Client: This site on 8-oxo-dGTP diphosphatase, from Clostridiales bacterium, has greasy strand residues lying among acidic side chains and arginines. How does a 77-residue helical minibinder cover the grease while accommodating the charges?

The target is: MSEGHGEILVVAALIAGPPHNGLPTWLLTRRSTPGAGYGQWELPGGKVEPGESPADALVRELQEELSITARIGRRRHVLSYKYPARRVILISFEVESEEKTWQLSVHDEARFVTAAEALTLPLLPADFYLFDDLMN

The starting binder is: MSEEERRRERRRLAKLAKQIVRLLRSPIDELWRLLDEGAPVEEILEVLRRIVEEIEEEAEEYGEDFPKVFPFVLRVR

The predicted pose of the binder on its target:
Amino acid sequence: MSEGHGEILVVAALIAGPPHNGLPTWLLTRRSTPGAGYGQWELPGGKVEPGESPADALVRELQEELSITARIGRRRHVLSYKYPARRVILISFEVESEEKTWQLSVHDEARFVTAAEALTLPLLPADFYLFDDLMN
Amino acid sequence: MSEEERRRERRRLAKLAKQIVRLLRSPIDELWRLLDEGAPVEEILEVLRRIVEEIEEEAEEYGEDFPKVFPFVLRVR
């Protein structure tokens, strides 16, 4: 049972907000569901399910988590992070949304942040490396 | 550790990085193609698994925790 842990593919959205001091900002959300990662910040997104493409999964997750209709743009990151229970492979996409307000379902806060600001927050471990890359 | 030892270690790491890039070029191109085609998650994971396994195998030679995140070449399309 525990040995059945493999890799999962996770998709995440880079949704741009208003620039701050000329620097790009990105939507970041804080997890509020009990369990691993409670209270940590992440890009919105989630697991790709069997039979889904990564882009379709991201559209679905953004509808579920934020109640938005997303248009999926360019890929930005592919990274791998080994958590104790499983390896997560994360693909980030630039995302466009007509909606500028959110209805949160599994998060208790959403905030536009610069990459530097994101790195001061308690990020999920994989997301830390994503924002570290955005800083460089 | 001496300055010479540090310089030799940097050279070894540089050689490893070049080897990893060579090993990963083809699977990374395949990954981009599958993503562009909207391939099912199962095919994408198979290619990603090969990429991760190659990185981990190369990193084990150094006996250190190689970064758990390996920044792939980001191809902006």

Consultant: Mutations let us probe that, each made on the parent sequence, the best design so far. Structures and changes in binding are all predictions, not measurements. Mutated residues are the binder's, and their partners are the target's.

Client: Take D36K/L48Q. In helix 1, D36 forms a salt bridge with R75; in helix 2, L48 rests on I89.

Consultant: This is predicted to weaken binding, and no reliable pose emerges. Lysine would face a like charge and glutamine would bring a polar group to a greasy strand, so either could be responsible.

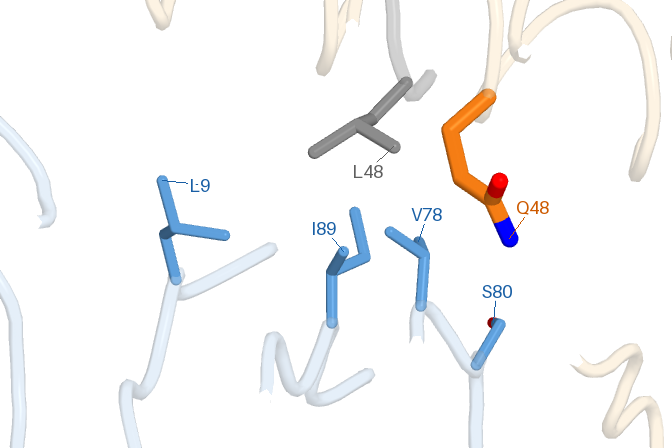
L48Q near target L9, V78, S80 and I89, with the old side chain gray, the new one orange and target residues blue. In every panel, a dashed line is a polar contact in that particular model; the text goes by what most predictions agree on, which may be fewer bonds.

Client: What about L35Q/L74M? L35 lies against P54, R75 and I91, while L74, in helix 3, has no lasting partner.

Consultant: The pair is predicted to be deleterious, leaving the placement uncertain. Glutamine may suit that largely nonpolar pocket poorly, though the methionine cannot be excluded.

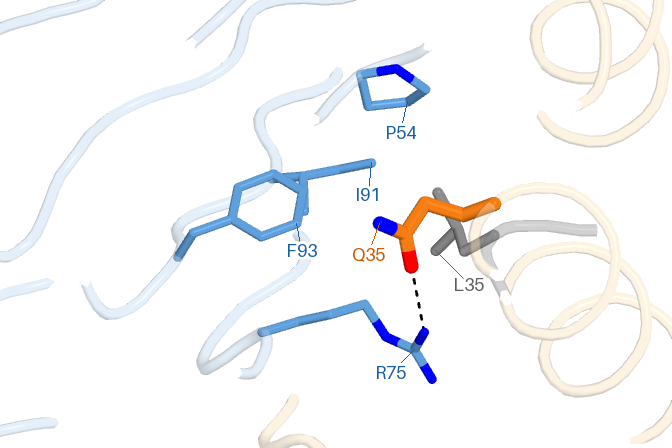
L35Q with target P54, R75, I91 and F93.

Client: V41D? That valine, at the start of helix 2, touches L9, V48 and P50.

Consultant: It is predicted to impair binding, with no dependable pose. Aspartate probably pays to shed water against these nonpolar residues, and the nearby target E49 and E52 may repel it.

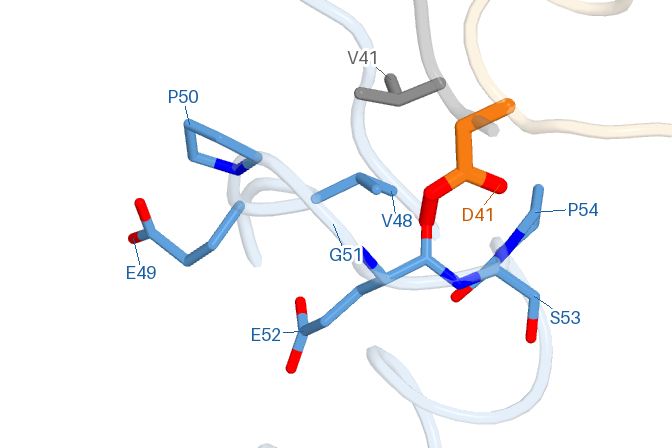
V41D beside the target stretch from V48 to P54.

Client: W32E/V41P changes the same valine and a tryptophan that covers R75 and V78.

Consultant: That is predicted to be harmful, and the docking is unresolved. Glutamate gives up a broad aromatic surface, while proline may distort the helix's first turn.

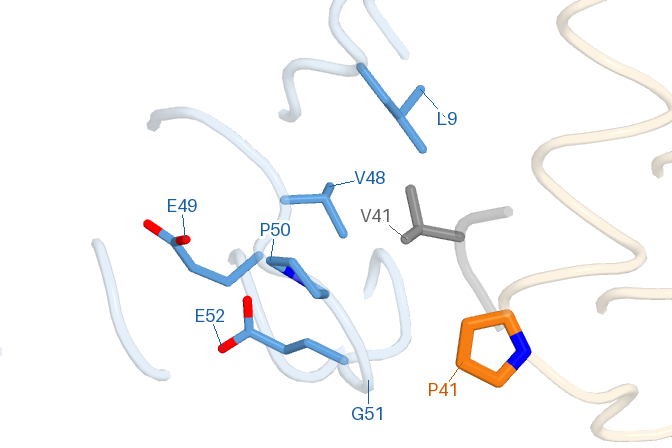
V41P with target L9 and V48 to E52.

Client: And D36F/V76I? D36 pairs with R75, and V76, in the binder's tail, touches R74.

Consultant: These are predicted to weaken binding, without a trustworthy pose. Losing the salt bridge seems a likelier cause than adding one carbon to the tail.

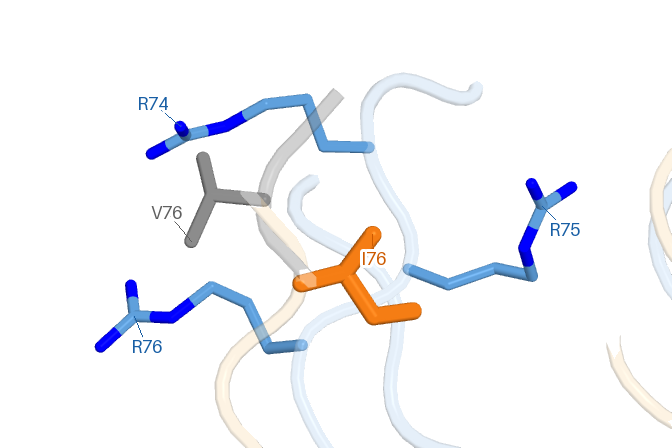
V76I near target R74, R75 and R76.

Client: L35A/L48F shrinks the leucine on P54, R75 and I91 and enlarges the one on I89.

Consultant: The combination is predicted to be deleterious, and its geometry is unclear. Alanine could leave a cavity, or the rigid ring could crowd the strand.

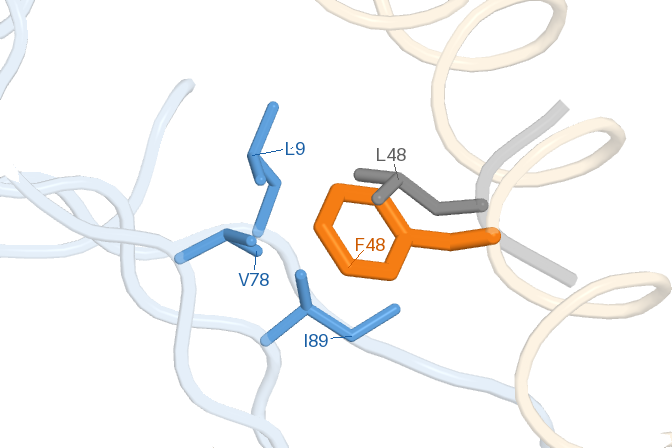
L48F with target L9, V78 and I89.

Client: L48Y/E56D alters that I89 contact too, along with a helix 2 salt bridge to R87.

Consultant: It is predicted to impair binding, with no convincing pose. Tyrosine may be too bulky, and aspartate keeps the charge but may fall short of the arginine.

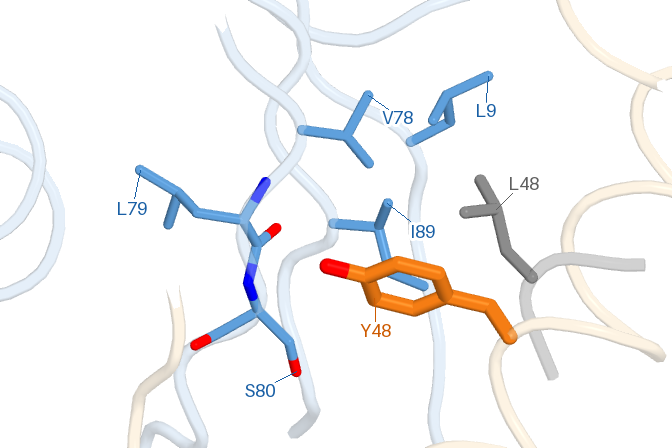
L48Y with target L9, V78, L79, S80 and I89.

Client: How about L74I/R77K? L74 has no regular contact, and the terminal R77 sits near the like charge of target R75.

Consultant: This is predicted to be neutral, so the parent sequence stays. I74 packs against V78 and forms a backbone hydrogen bond with it, and K77 has no steady partner. However, binder K68 leaves Y81 and binder V69 leaves L79, so gains and losses may cancel.

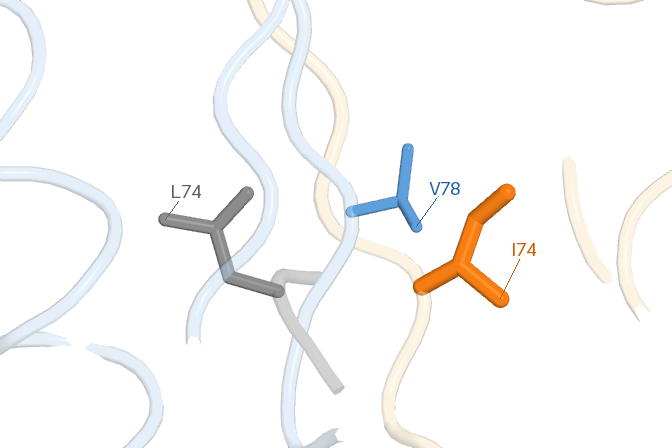
L74I at target V78, with the old binder laid onto the new pose.

Client: L35E/F72V? L35 meets P54, R75 and I91, and F72, in helix 3, leans on V78.

Consultant: The design is predicted to be harmful and cannot be placed with confidence. A partly buried glutamate could cost more than nearby target R75 repays, and valine offers less surface than phenylalanine.

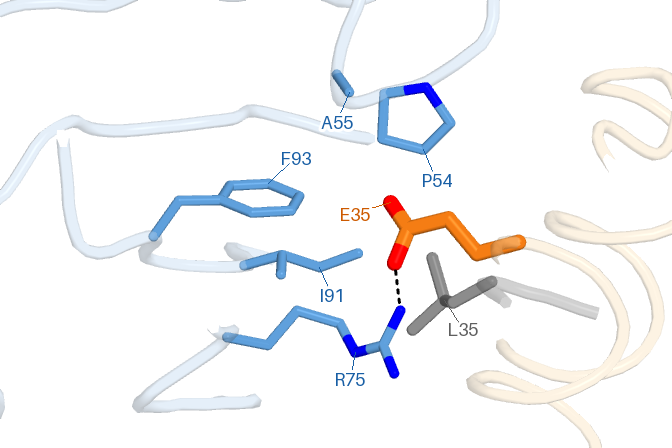
L35E with target P54, A55, R75, I91 and F93.

Client: L31A/E56F replaces a helix 1 leucine with no stable target contact and the glutamate paired with R87.

Consultant: It is predicted to weaken binding, leaving no clear pose. Phenylalanine cannot make the salt bridge, and alanine might loosen the binder's own core.

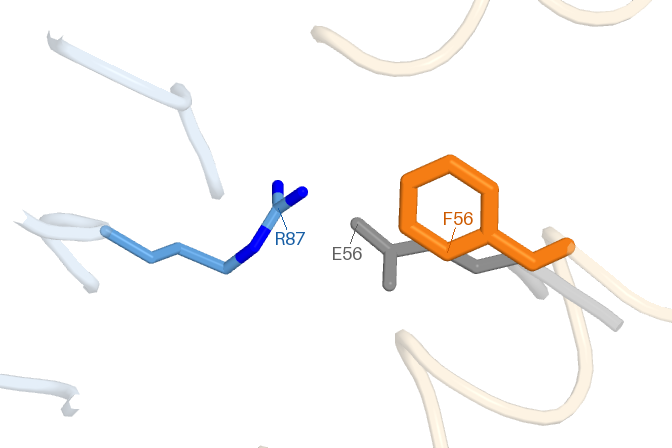
E56F beside target R87.

Client: And E42Q/E56Y? E42, in helix 2, only grazes P50 and G51; E56 has its bridge to R87.

Consultant: These are predicted to impair binding, again with an uncertain pose. Every replacement of E56 so far accompanies a loss, which suggests the bridge matters, although none comes alone.

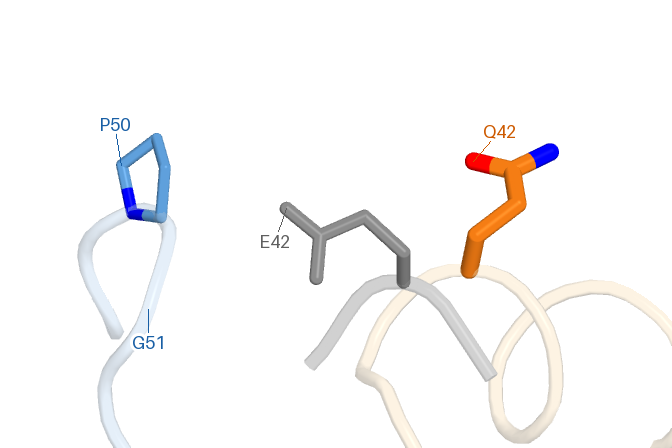
E42Q near target P50 and G51.

Client: What of V41R/I44L, both in helix 2? V41 touches L9, V48 and P50, and I44 touches P54.

Consultant: This is predicted to improve binding and becomes the parent sequence. R41 keeps the valine's partners, adds E49 and makes a backbone hydrogen bond with E52. L44 reaches both L9 and P54, while binder L35 slips off P54 and I91. Arginine's long stem can cover nonpolar surface while its charge plausibly suits the acidic loop, but the two mutations share the credit.

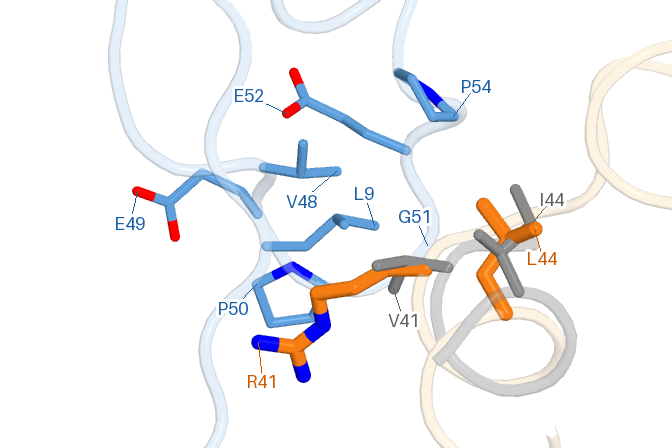
V41R/I44L with target L9, V48 to E52, and P54.

Client: Next is E42Q/K68I. E42 now touches P50 and hydrogen-bonds to the G51 backbone. K68, in helix 3, packs against and hydrogen-bonds to Y81, with a backbone bond to K82.

Consultant: That is predicted to weaken binding severely, and no credible pose remains. Glutamine may disturb the loop contact, or isoleucine, branched close to the backbone, may fit badly beside the target strand.

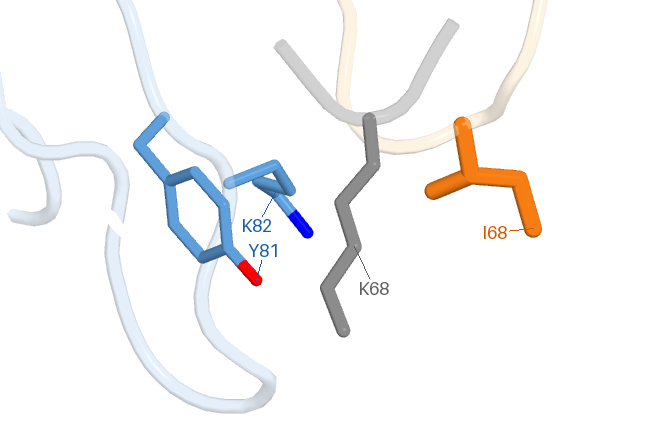
K68I near target Y81 and K82, with the variant laid onto the earlier design's pose.

Client: P67V/K68Y changes that lysine on Y81 and K82, plus a neighboring proline with no consistent contact.

Consultant: It is predicted to strengthen binding, and both mutations are kept. The pose shifts: V67 packs against Y81 and Y129, and Y68 packs and hydrogen-bonds at S80. Binder F70 moves its backbone bond from S80 to V78, and binder R75 gains Y129, while binder V69 loses Y129 and binder F72 loses V78. The benefit may come from this whole segment settling differently along the strand.

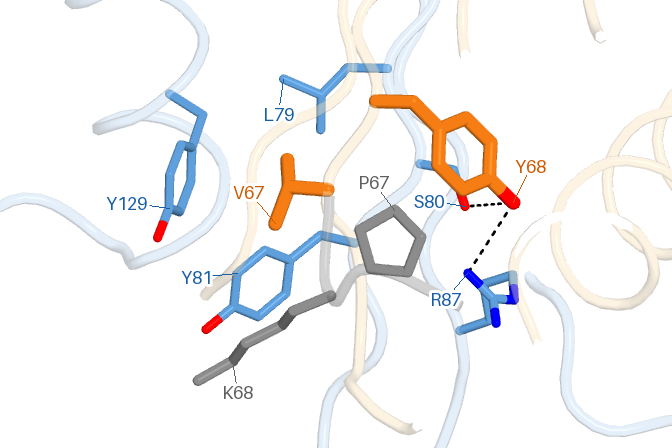
P67V/K68Y with target L79, S80, Y81, R87 and Y129, the old binder laid onto the new pose.

Client: L45K/F66Y? L45, in helix 2, now just brushes E7, L9 and I89; F66, in helix 3, has no steady partner.

Consultant: The pair is predicted to be deleterious. Neither new side chain finds a lasting contact. Binder R41 and L44 lose L9 and binder R49 loses packing on E7, although binder L35 regains P54 and I91 and R41 bonds to the V48 backbone. Lysine's charge may unsettle the packing around L9, but the tyrosine could contribute.

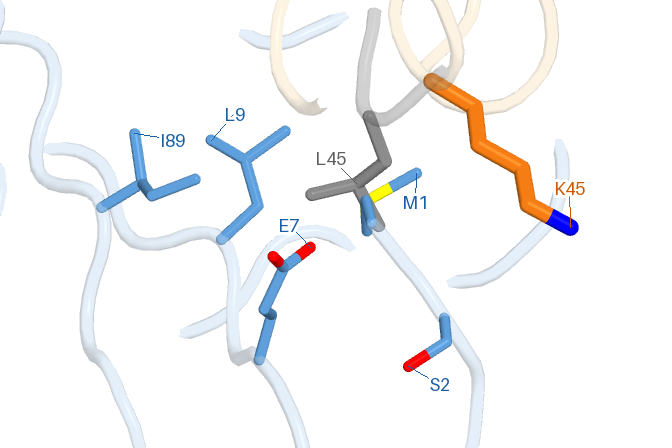
L45K with target M1, S2, E7, L9 and I89.

Client: And P71M? This helix 3 proline makes no sustained contact.

Consultant: It is predicted to improve binding greatly, giving a new parent sequence. M71 packs against L79 and D133. Binder Y68 trades S80 for packing on Y129 and a hydrogen bond to D132, and binder F70 gains L79. Flexible methionine probably fills space that proline cannot reach, and removing the proline may free the backbone too.

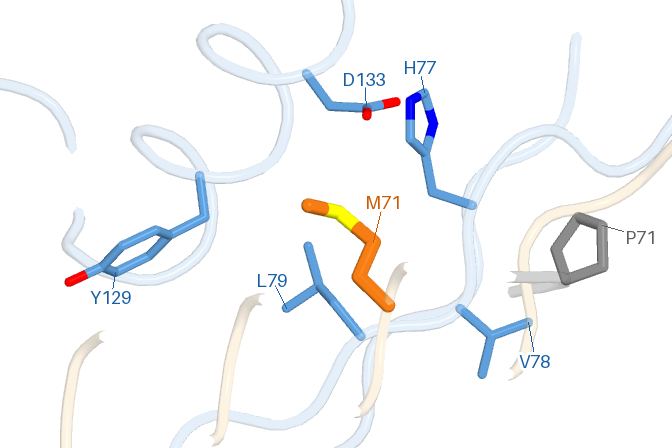
P71M with target H77, V78, L79, Y129 and D133, the old binder laid onto the new pose.

Client: R41W/M71Y puts rings at two sites: R41 on L9 and the V48 to E52 loop, and M71 on L79 and D133.

Consultant: This is predicted to be very harmful. Yet W41 keeps arginine's contacts, Y71 adds H77 and a hydrogen bond to D133, and only binder E42's packing on P50 is lost. The contacts do not explain the drop; lost charge or strain from rigid rings might.

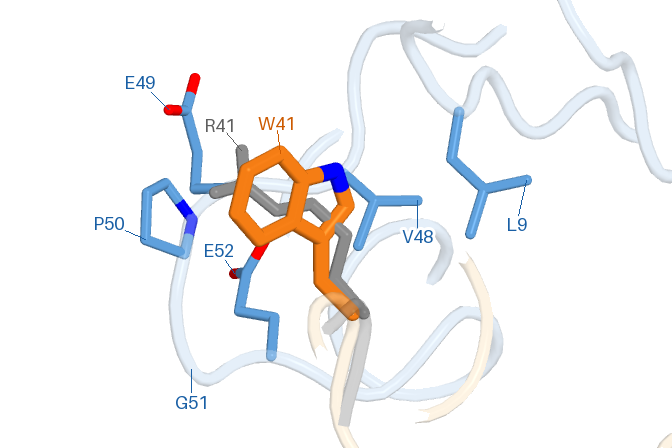
R41W with target L9 and V48 to E52.

Client: What about R10K/L45G? R10, in helix 1, forms a salt bridge with D132, and L45 touches L9.

Consultant: It is predicted to be harmless but brings no gain, so it is not kept. K10 preserves the bridge, G45 loses L9, and binder R41 adds a bond to the V48 backbone. The leucine appears dispensable here, so its removal alone probably does not explain the L45K/F66Y result.

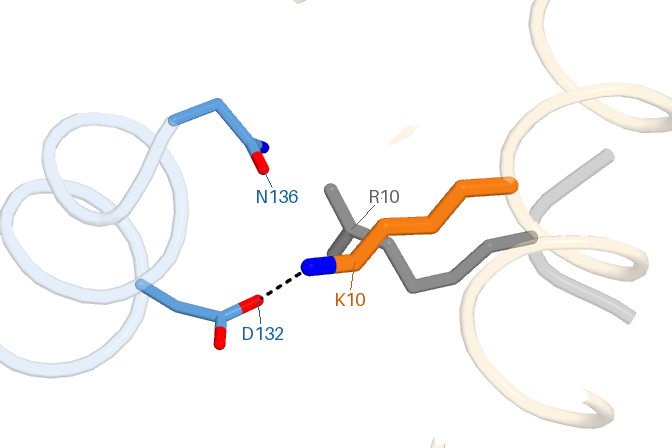
R10K near target D132 and N136.

Client: Which design comes out best overall?

Consultant: The one carrying V41R/I44L/P67V/K68Y/P71M. It is predicted to bind far more strongly than the start, with a confidently modelled interface.

Its sequence is: MSEEERRRERRRLAKLAKQIVRLLRSPIDELWRLLDEGAPREELLEVLRRIVEEIEEEAEEYGEDFVYVFMFVLRVR

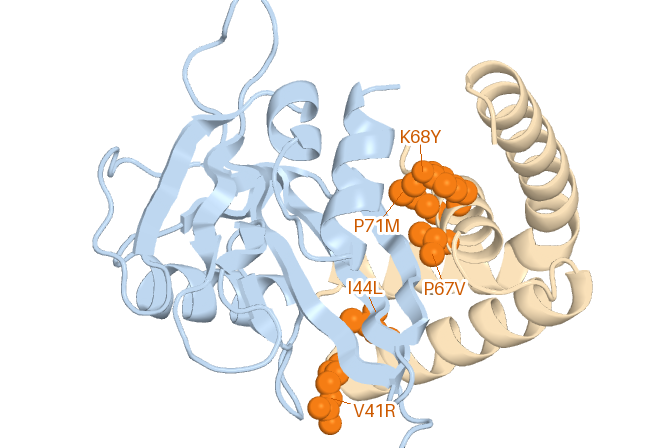
The final complex, with the target pale blue, the binder pale orange and the changed side chains as orange spheres.

Client: So what does this target want from a binder?

Consultant: The predictions favor nonpolar cover for its strands, with matching charges around the edge. Binder position 41 suits a long, positive side chain along the acidic V48 to E52 loop, with leucine at 44 over L9 and P54. Further along, they favor valine at 67 and tyrosine at 68 against Y129, and above all flexible methionine at 71 on L79. Binder W32, L35, L48 and F70 supply further packing. Binder D36 and E56 pair with target R75 and R87, binder R49 with E7, and binder R10 and R75 with D132 and D133.

The predictions argue against aspartate at 41. More tentatively, since these mutations come in pairs, avoid polar or small residues at 35, polar or aromatic ones at 48, lysine at 45, rings at both 41 and 71, and replacing the acids at 36, 42 and 56.